Q: This site on a site-specific integrase mixes exposed hydrophobic side chains with many charged ones. How can a small helical binder cover the first kind while accommodating the second?

The target is: MHRAFGLTQKYRKRLELGDISEGTVLRWERCVTYLKEYLKSHKKAEDIPLRDVTLPLIDDFELWLRTEKRCGHNCAIRYISTIRSVIRDAVNYKWLDVDPFYGKTYSKKKTNREHLSEAELNAIMSLDLKVLPRLEAVRDVFVFCCFTGLAFSDVSTLTADKIVTDADGELWIRKHREKTDELSSIPLLEIPRQIIEKYSDHKKIIGTDRLLPVLSNQRCNGYLKEIADLAGITKKLTTHVARHTFACLSLDNHVSIETISKMLGHSNIKTTQTYAKMQDKTISEDLVKMRRKFDGVVMA

The starting minibinder is: MTEVERTARELFEGLTPAHALQVLRQIRARPPEDPPQAEFRAALLELFADESDNEEVRELAREVLRERRERR

A model of the two together, with the target as the first chain:
Amino acid sequence: MHRAFGLTQKYRKRLELGDISEGTVLRWERCVTYLKEYLKSHKKAEDIPLRDVTLPLIDDFELWLRTEKRCGHNCAIRYISTIRSVIRDAVNYKWLDVDPFYGKTYSKKKTNREHLSEAELNAIMSLDLKVLPRLEAVRDVFVFCCFTGLAFSDVSTLTADKIVTDADGELWIRKHREKTDELSSIPLLEIPRQIIEKYSDHKKIIGTDRLLPVLSNQRCNGYLKEIADLAGITKKLTTHVARHTFACLSLDNHVSIETISKMLGHSNIKTTQTYAKMQDKTISEDLVKMRRKFDGVVMA
Amino acid sequence: MTEVERTARELFEGLTPAHALQVLRQIRARPPEDPPQAEFRAALLELFADESDNEEVRELAREVLRERRERR
């Protein structure tokens, strides 16, 4: 009985002979690692007969990759394509009578890359929205996210105790992310500082401890469409575009990916105070060009 | 998925090919285990190699992965 992983040794031998590339074998071995994990957790097996590699199994494995391993669409399709190649070999060897992939088609998707150019961001910041307070608030929160990297959900829970002053007098946001509880450490540029100041009295009137007025994601996206129309922006403007804009803007201004990762709030620091101070200095130094470019800009 | 992997995916999804190549050059310039964020750089590198829809990005990412395996 021929088993699903039975070709692994044959592929190793073909690599030694130069018949297939190292990349081909590496792809198969990575695929085997994930498929073994899936089979162990869902089938309590280390391997299965080739005849049991059916379309329902393959579809369930794809779903598992997408949900449990958080593989993107293209990554999942690449692993499924690797399995398809092995099945084609098995059919050619007469180890399998029927190709379970017959009639099935997989297509890759393009990556979502919407972000604002600096010119587009300046156009949004220049809109005079004073007579349209809800549009003004959504625009200001969007711009705040572009210069801090915070998600809208993180901004919605931002309170004054998360704004701290370091030993050098520099203001920082120190906030644990809502989704992950990981710490974001973000120096406040002048633009986001101006936005916080703009809404300081609004907080007192409404009786909230929140720094900024953040609407639901759906309502923000609706108002962002209107803001884009007014600014002459043809891109689809959503709350996710702000964090993409933060990343691209930072990269354009030579901020390192390590600093961007820190500002986005990823988990990696069990920190002595000394190590935290060293990272703060690195982040601040990386942001010098951003400050040079954007401090002194006045929003409408 | 770990938080590191989630953060890497979010950054990956927002980058243009030009920005992805810039990031790959930064990753290439650092030793694989050099703190901080070695795990984050590794996660990004895997995403560029496996999931990018841009051939040049995938090829550079695979080249960097090859170099790291050889510990050159």

A: Every structure and binding change here comes from computation, not measurement. Initially, the binder's first three helices cover target L251, I257 and H266, while its acidic residues reach surrounding arginines.

Q: Can you tell me whether the binder substitutions T16->S, Q37->V and F40->A improve affinity?

A: No, predicted affinity drops. In helix 3, A40 gives up phenylalanine's packing against target I257, S261 and H266, and V37 only grazes target E258. Loop position 16 stays marginal. Losing the ring is a plausible cause, though not isolated.

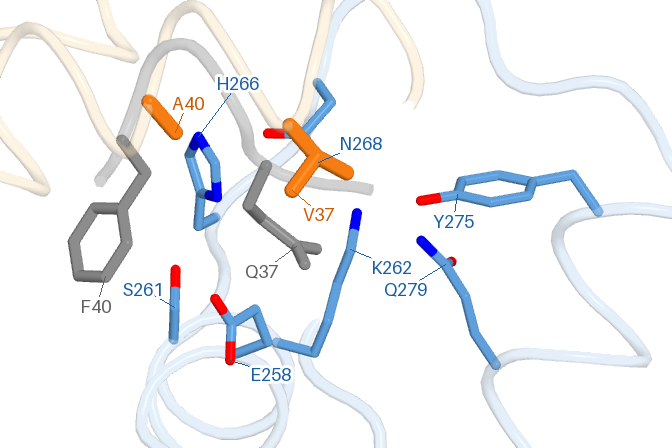
Q37->V and F40->A near target E258, S261 and H266, with old side chains gray, new ones orange and target residues blue. Only one of the repeated predictions is pictured each time, with dashes for its possible hydrogen bonds; the description keeps to bonds found in a majority of the models.

Q: If Q22->Y, P36->W and F40->W were the only differences, would binding remain the same?

A: Yes, it is predicted to hold. W40 keeps phenylalanine's partners, and W36 reaches target H266 and S267. In helix 2, Y22 still lies against target L251 but loses the hydrogen bond to its backbone. Gains and losses may cancel.

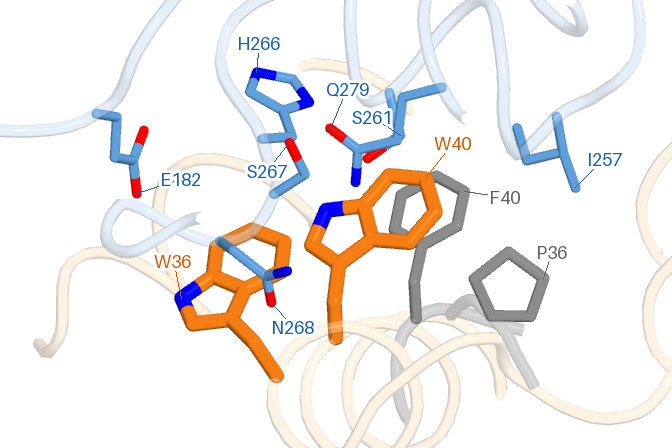
F40->W and P36->W near target I257, S261, H266 and S267.

Q: Is the R9->V, F40->L, A49->Y variant a stronger binder?

A: No, it is modelled as weaker. V9, in helix 1, loses a hydrogen bond to the backbone of target R70, and Y49 only brushes target T24. L40 scarcely reaches the surface phenylalanine covers, hinting that this position needs a broad ring.

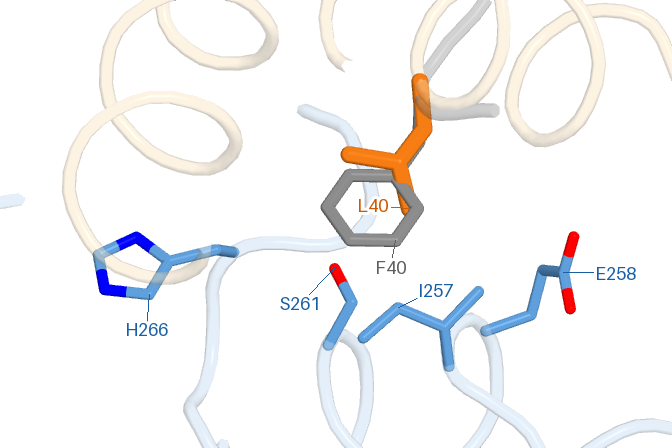
F40->L near target I257, S261 and H266.

Q: Do E3->A and A43->S improve affinity?

A: Yes, predicted affinity improves, making this the running best. A3 gives up a salt bridge to target R177 and rests against target E182, while binder E10 picks up R177. S43 makes no lasting contact. Removing a negative charge near E182 may help.

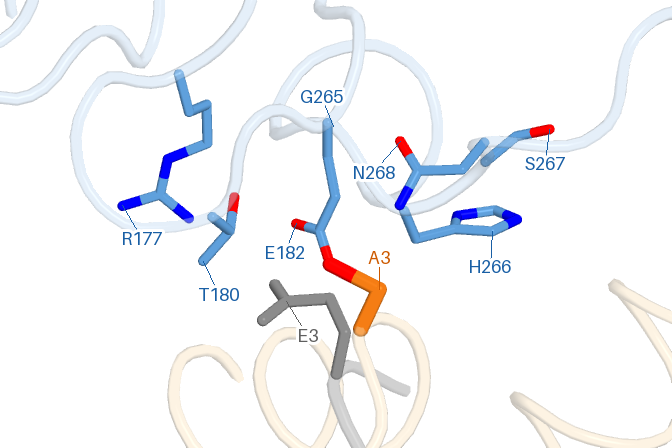
E3->A near target R177, T180 and E182.

Q: With T7->I as the only difference, would binding remain the same?

A: Yes, the prediction is about level. In helix 1, isoleucine trades a hydrogen bond to the backbone of target G265 for packing against target L264, apparently an even exchange.

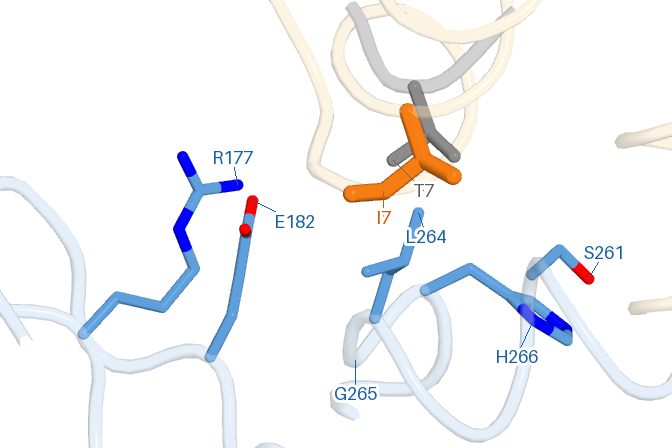
T7->I near target S261, L264, G265 and H266.

Q: Is the R9->A, L15->I, H19->M variant stronger?

A: No, it is predicted to be far weaker, and the binder shifts position. M19, in helix 2, still touches target C248 and L251 but loses histidine's hydrogen bond to target D252. A9 releases target R70, and loop residue I15 only grazes target H244. The blame cannot be divided.

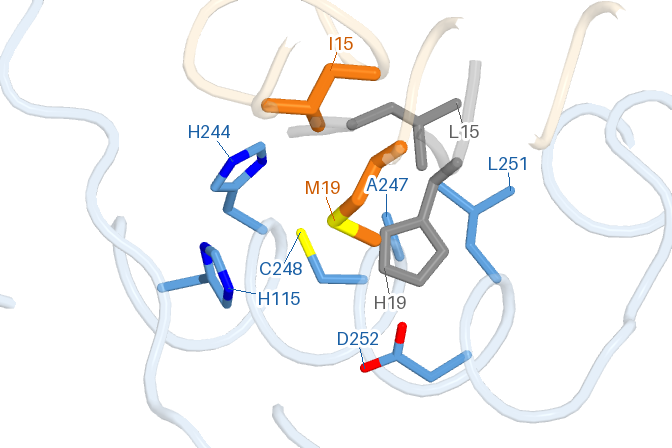
H19->M and L15->I near target H244, C248, L251 and D252.

Q: Do E10->L and E46->Q improve affinity?

A: No, computed affinity is steady. L10 replaces salt bridges to target R177 and R243 with packing against R243 and target L264, while Q46 loses its bridge to target R30. Hydrophobic contact may compensate for the lost charge pairs.

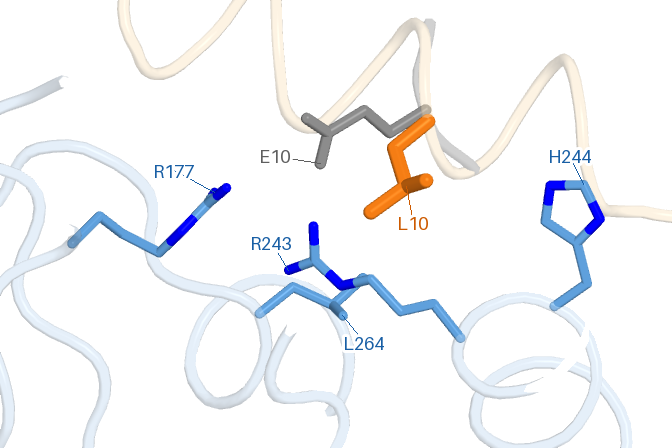
E10->L near target R177, R243 and L264.

Q: Would binding remain the same with A3->E, Q37->L and S52->D?

A: No, it is expected to decrease, although loop residue D52 gains a salt bridge to target R113. L37 still lies against target E258. E3 puts an acid back beside target E182, which may be the cost.

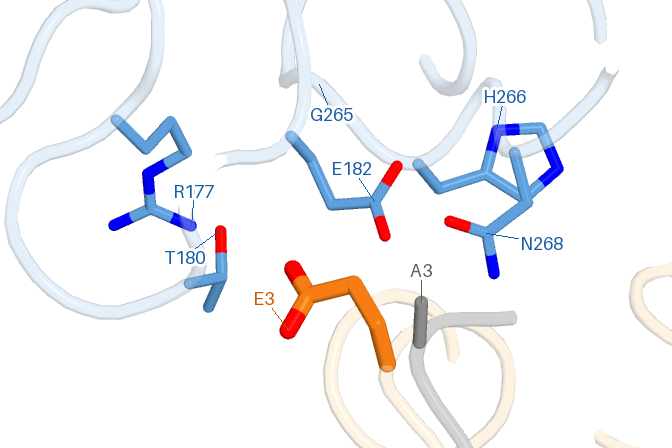
A3->E near target T180 and E182.

Q: Is the I27->Q variant stronger?

A: No, it is predicted to bind about as well. This helix 2 position exchanges a faint touch on target I257 for a hydrogen bond to target E258, but binder Q26 loses its bond to I257's backbone, perhaps cancelling the gain.

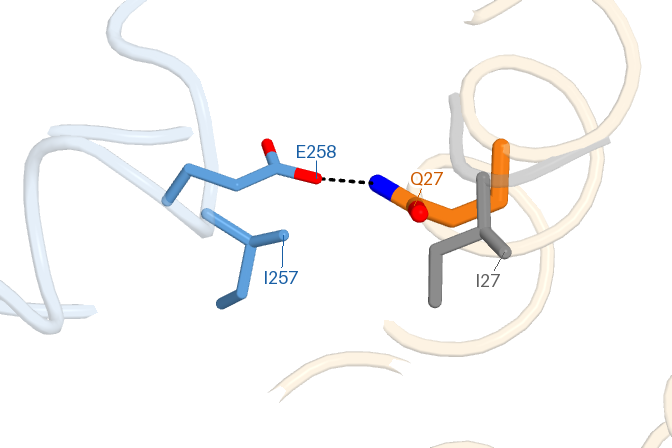
I27->Q near target I257 and E258.

Q: Do the loop substitutions D34->A and D53->N improve affinity?

A: No, predicted affinity drops. A34 loses the hydrogen bond and packing with target Y275. N53 gains hydrogen bonds to target N74 and the backbone of target K109, so the loss at position 34 is the likelier cause.

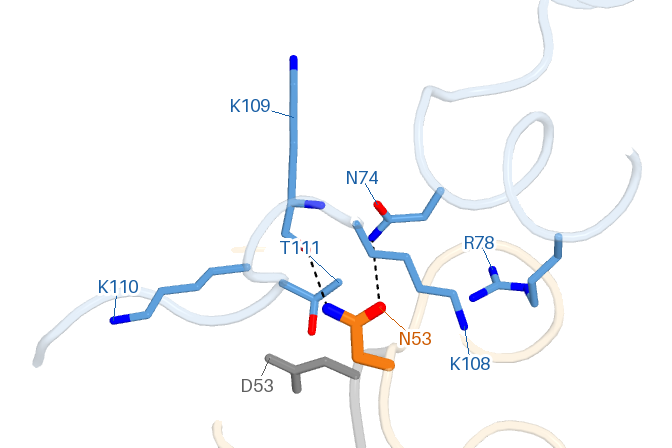
D53->N near target N74, K108, K109 and T111.

Q: If Q37->R were the only difference, would binding remain the same?

A: No, modelled binding decreases. Glutamine rests against target E258, whereas arginine ends up near target K262. Repulsion between those positive charges probably contributes.

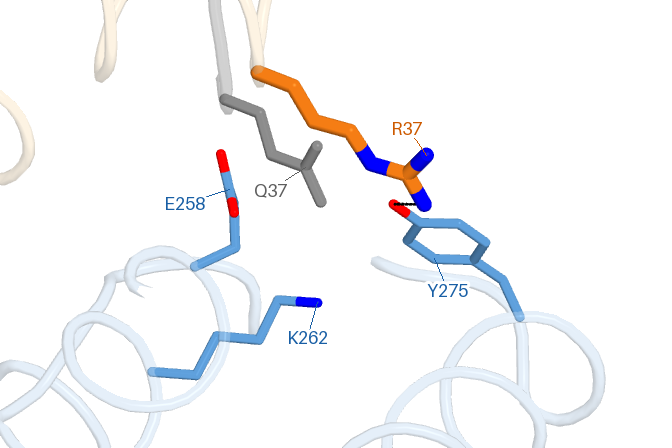
Q37->R near target E258 and K262.

Q: Is the R9->M variant stronger?

A: No, the prediction is about the same. Methionine loses the hydrogen bond to target R70's backbone, so that bond seems dispensable and is unlikely to explain the earlier declines involving position 9.

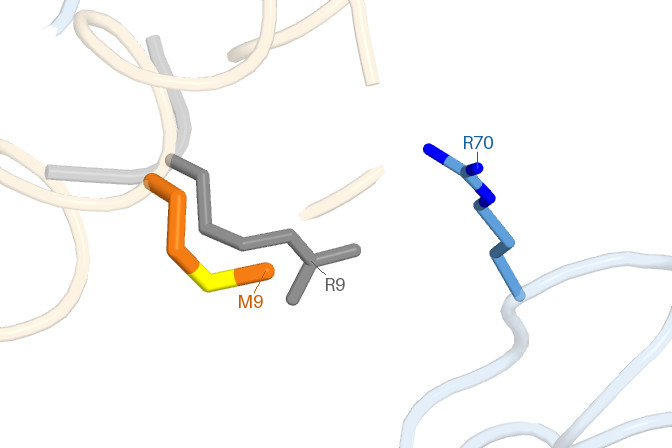
R9->M near target R70.

Q: Do A3->E, D34->R and E51->D improve affinity?

A: No, computed affinity drops. E3 again sits against target E182, and R34 loses the hydrogen bond to target Y275. The shorter D51, in helix 3, swaps a bond to target G72's backbone for bonds to target N74 and C75. Any of these could contribute.

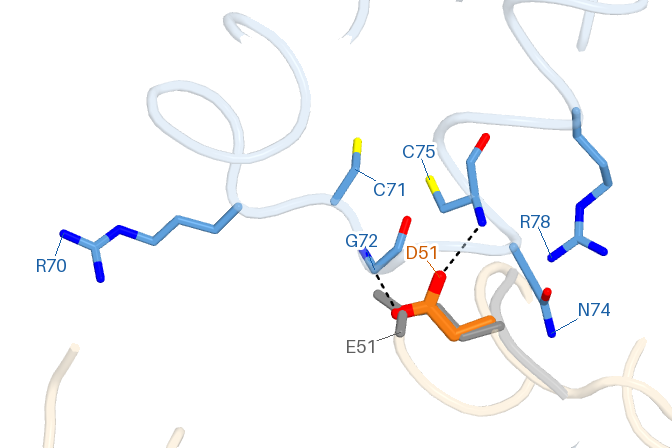
E51->D near target G72, N74 and C75.

Q: With V4->P alone, would binding remain the same?

A: No, it is predicted to increase, and this becomes the running best. Proline touches target H266 less than valine does, though binder R6 gains a salt bridge to target E182. Proline often suits a helix's first turn, but the contacts offer no clear explanation.

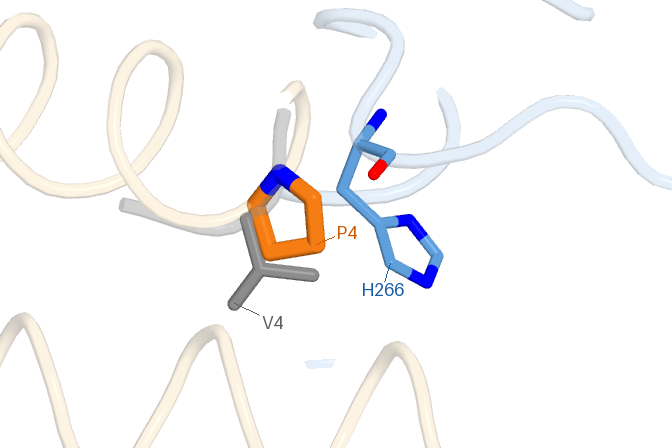
V4->P near target H266.

Q: Is the T7->I, V23->A, L24->I variant stronger?

A: Yes, it is modelled as stronger and becomes the running best. I7 keeps threonine's packing on target S261, L264 and H266, without the bond to target G265. In helix 2, A23 leaves target L251 but keeps target I257, and I24 has no lasting contact. Binder L11 now reaches target I260, suggesting a closer fit. T7->I alone is neutral in the earlier step, so the gain may depend on its companions or on P4.

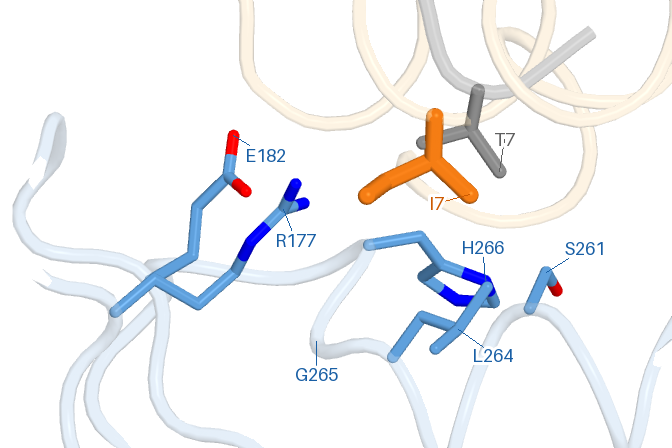
T7->I near target S261, L264 and H266.

Q: Do Q26->A, D34->N and R62->Q improve affinity?

A: No, predicted affinity drops sharply. A26 loses contact with target S256 and the hydrogen bond to target I257's backbone. N34 still bonds to target Y275, and Q62, in helix 4, removes a positive charge near target arginines. That leaves Q26->A as the main suspect, though it is not tested alone.

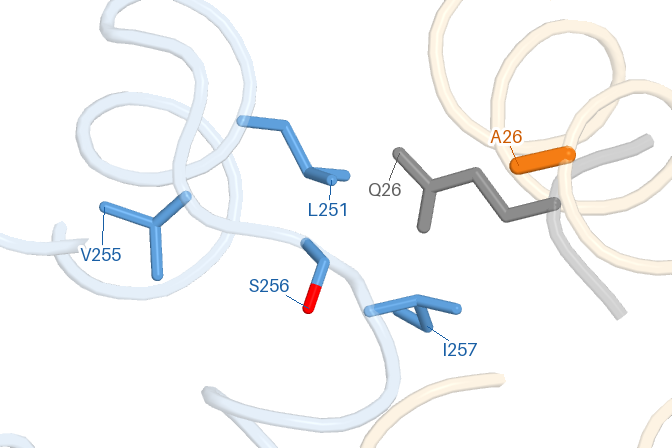
Q26->A near target S256 and I257.

Q: If A3->E were the only difference, would binding remain the same?

A: No, it is expected to decrease. Glutamate regains the salt bridge to target R177, but loses alanine's contact with target H266, and binder R6 loses its bridge to target E182. This step isolates position 3, where an acid seems to cost more than its bridge returns.

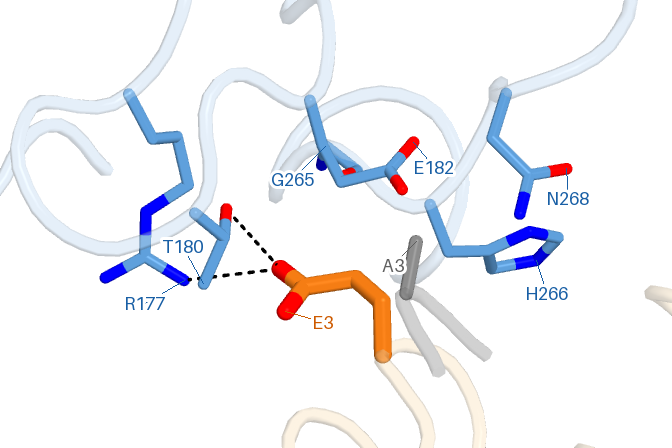
A3->E near target R177, T180, E182 and H266.

Q: Which design is best overall?

A: The one carrying E3->A, V4->P, T7->I, V23->A, L24->I and A43->S. It is predicted to bind far better than the start, with a confidently modelled interface.

Its sequence is: MTAPERIARELFEGLTPAHALQAIRQIRARPPEDPPQAEFRASLLELFADESDNEEVRELAREVLRERRERR

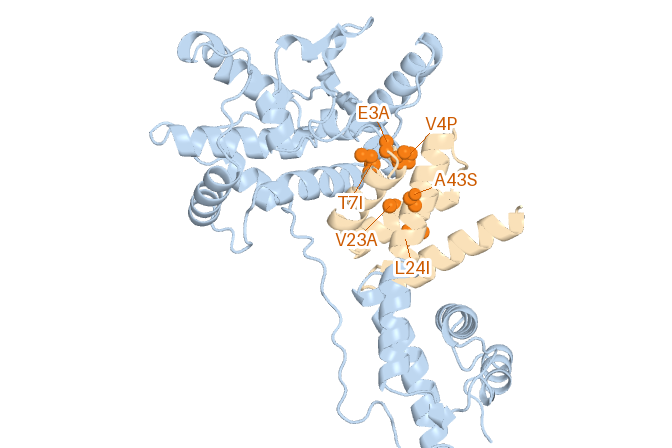
The final complex, with the target pale blue, the binder pale orange and side chains that differ from the start as orange spheres.

Q: What does this target want from a binder?

A: The predictions favor nonpolar cover from binder I7, L11 and A23 across target I257, I260 and L264, with an aromatic ring at binder position 40. Near target E182 and H266, they favor alanine at position 3 and proline at 4.

Around that patch, they favor keeping binder H19 bonded to target D252, binder Q26 to target I257's backbone and binder D34 to target Y275, although this evidence comes from combined substitutions. Binder positions 9, 10 and 27 appear more tolerant. Avoid glutamate at 3, arginine at 37 and probably smaller side chains at 40: here an added salt bridge can count for less than the charges and packing around it.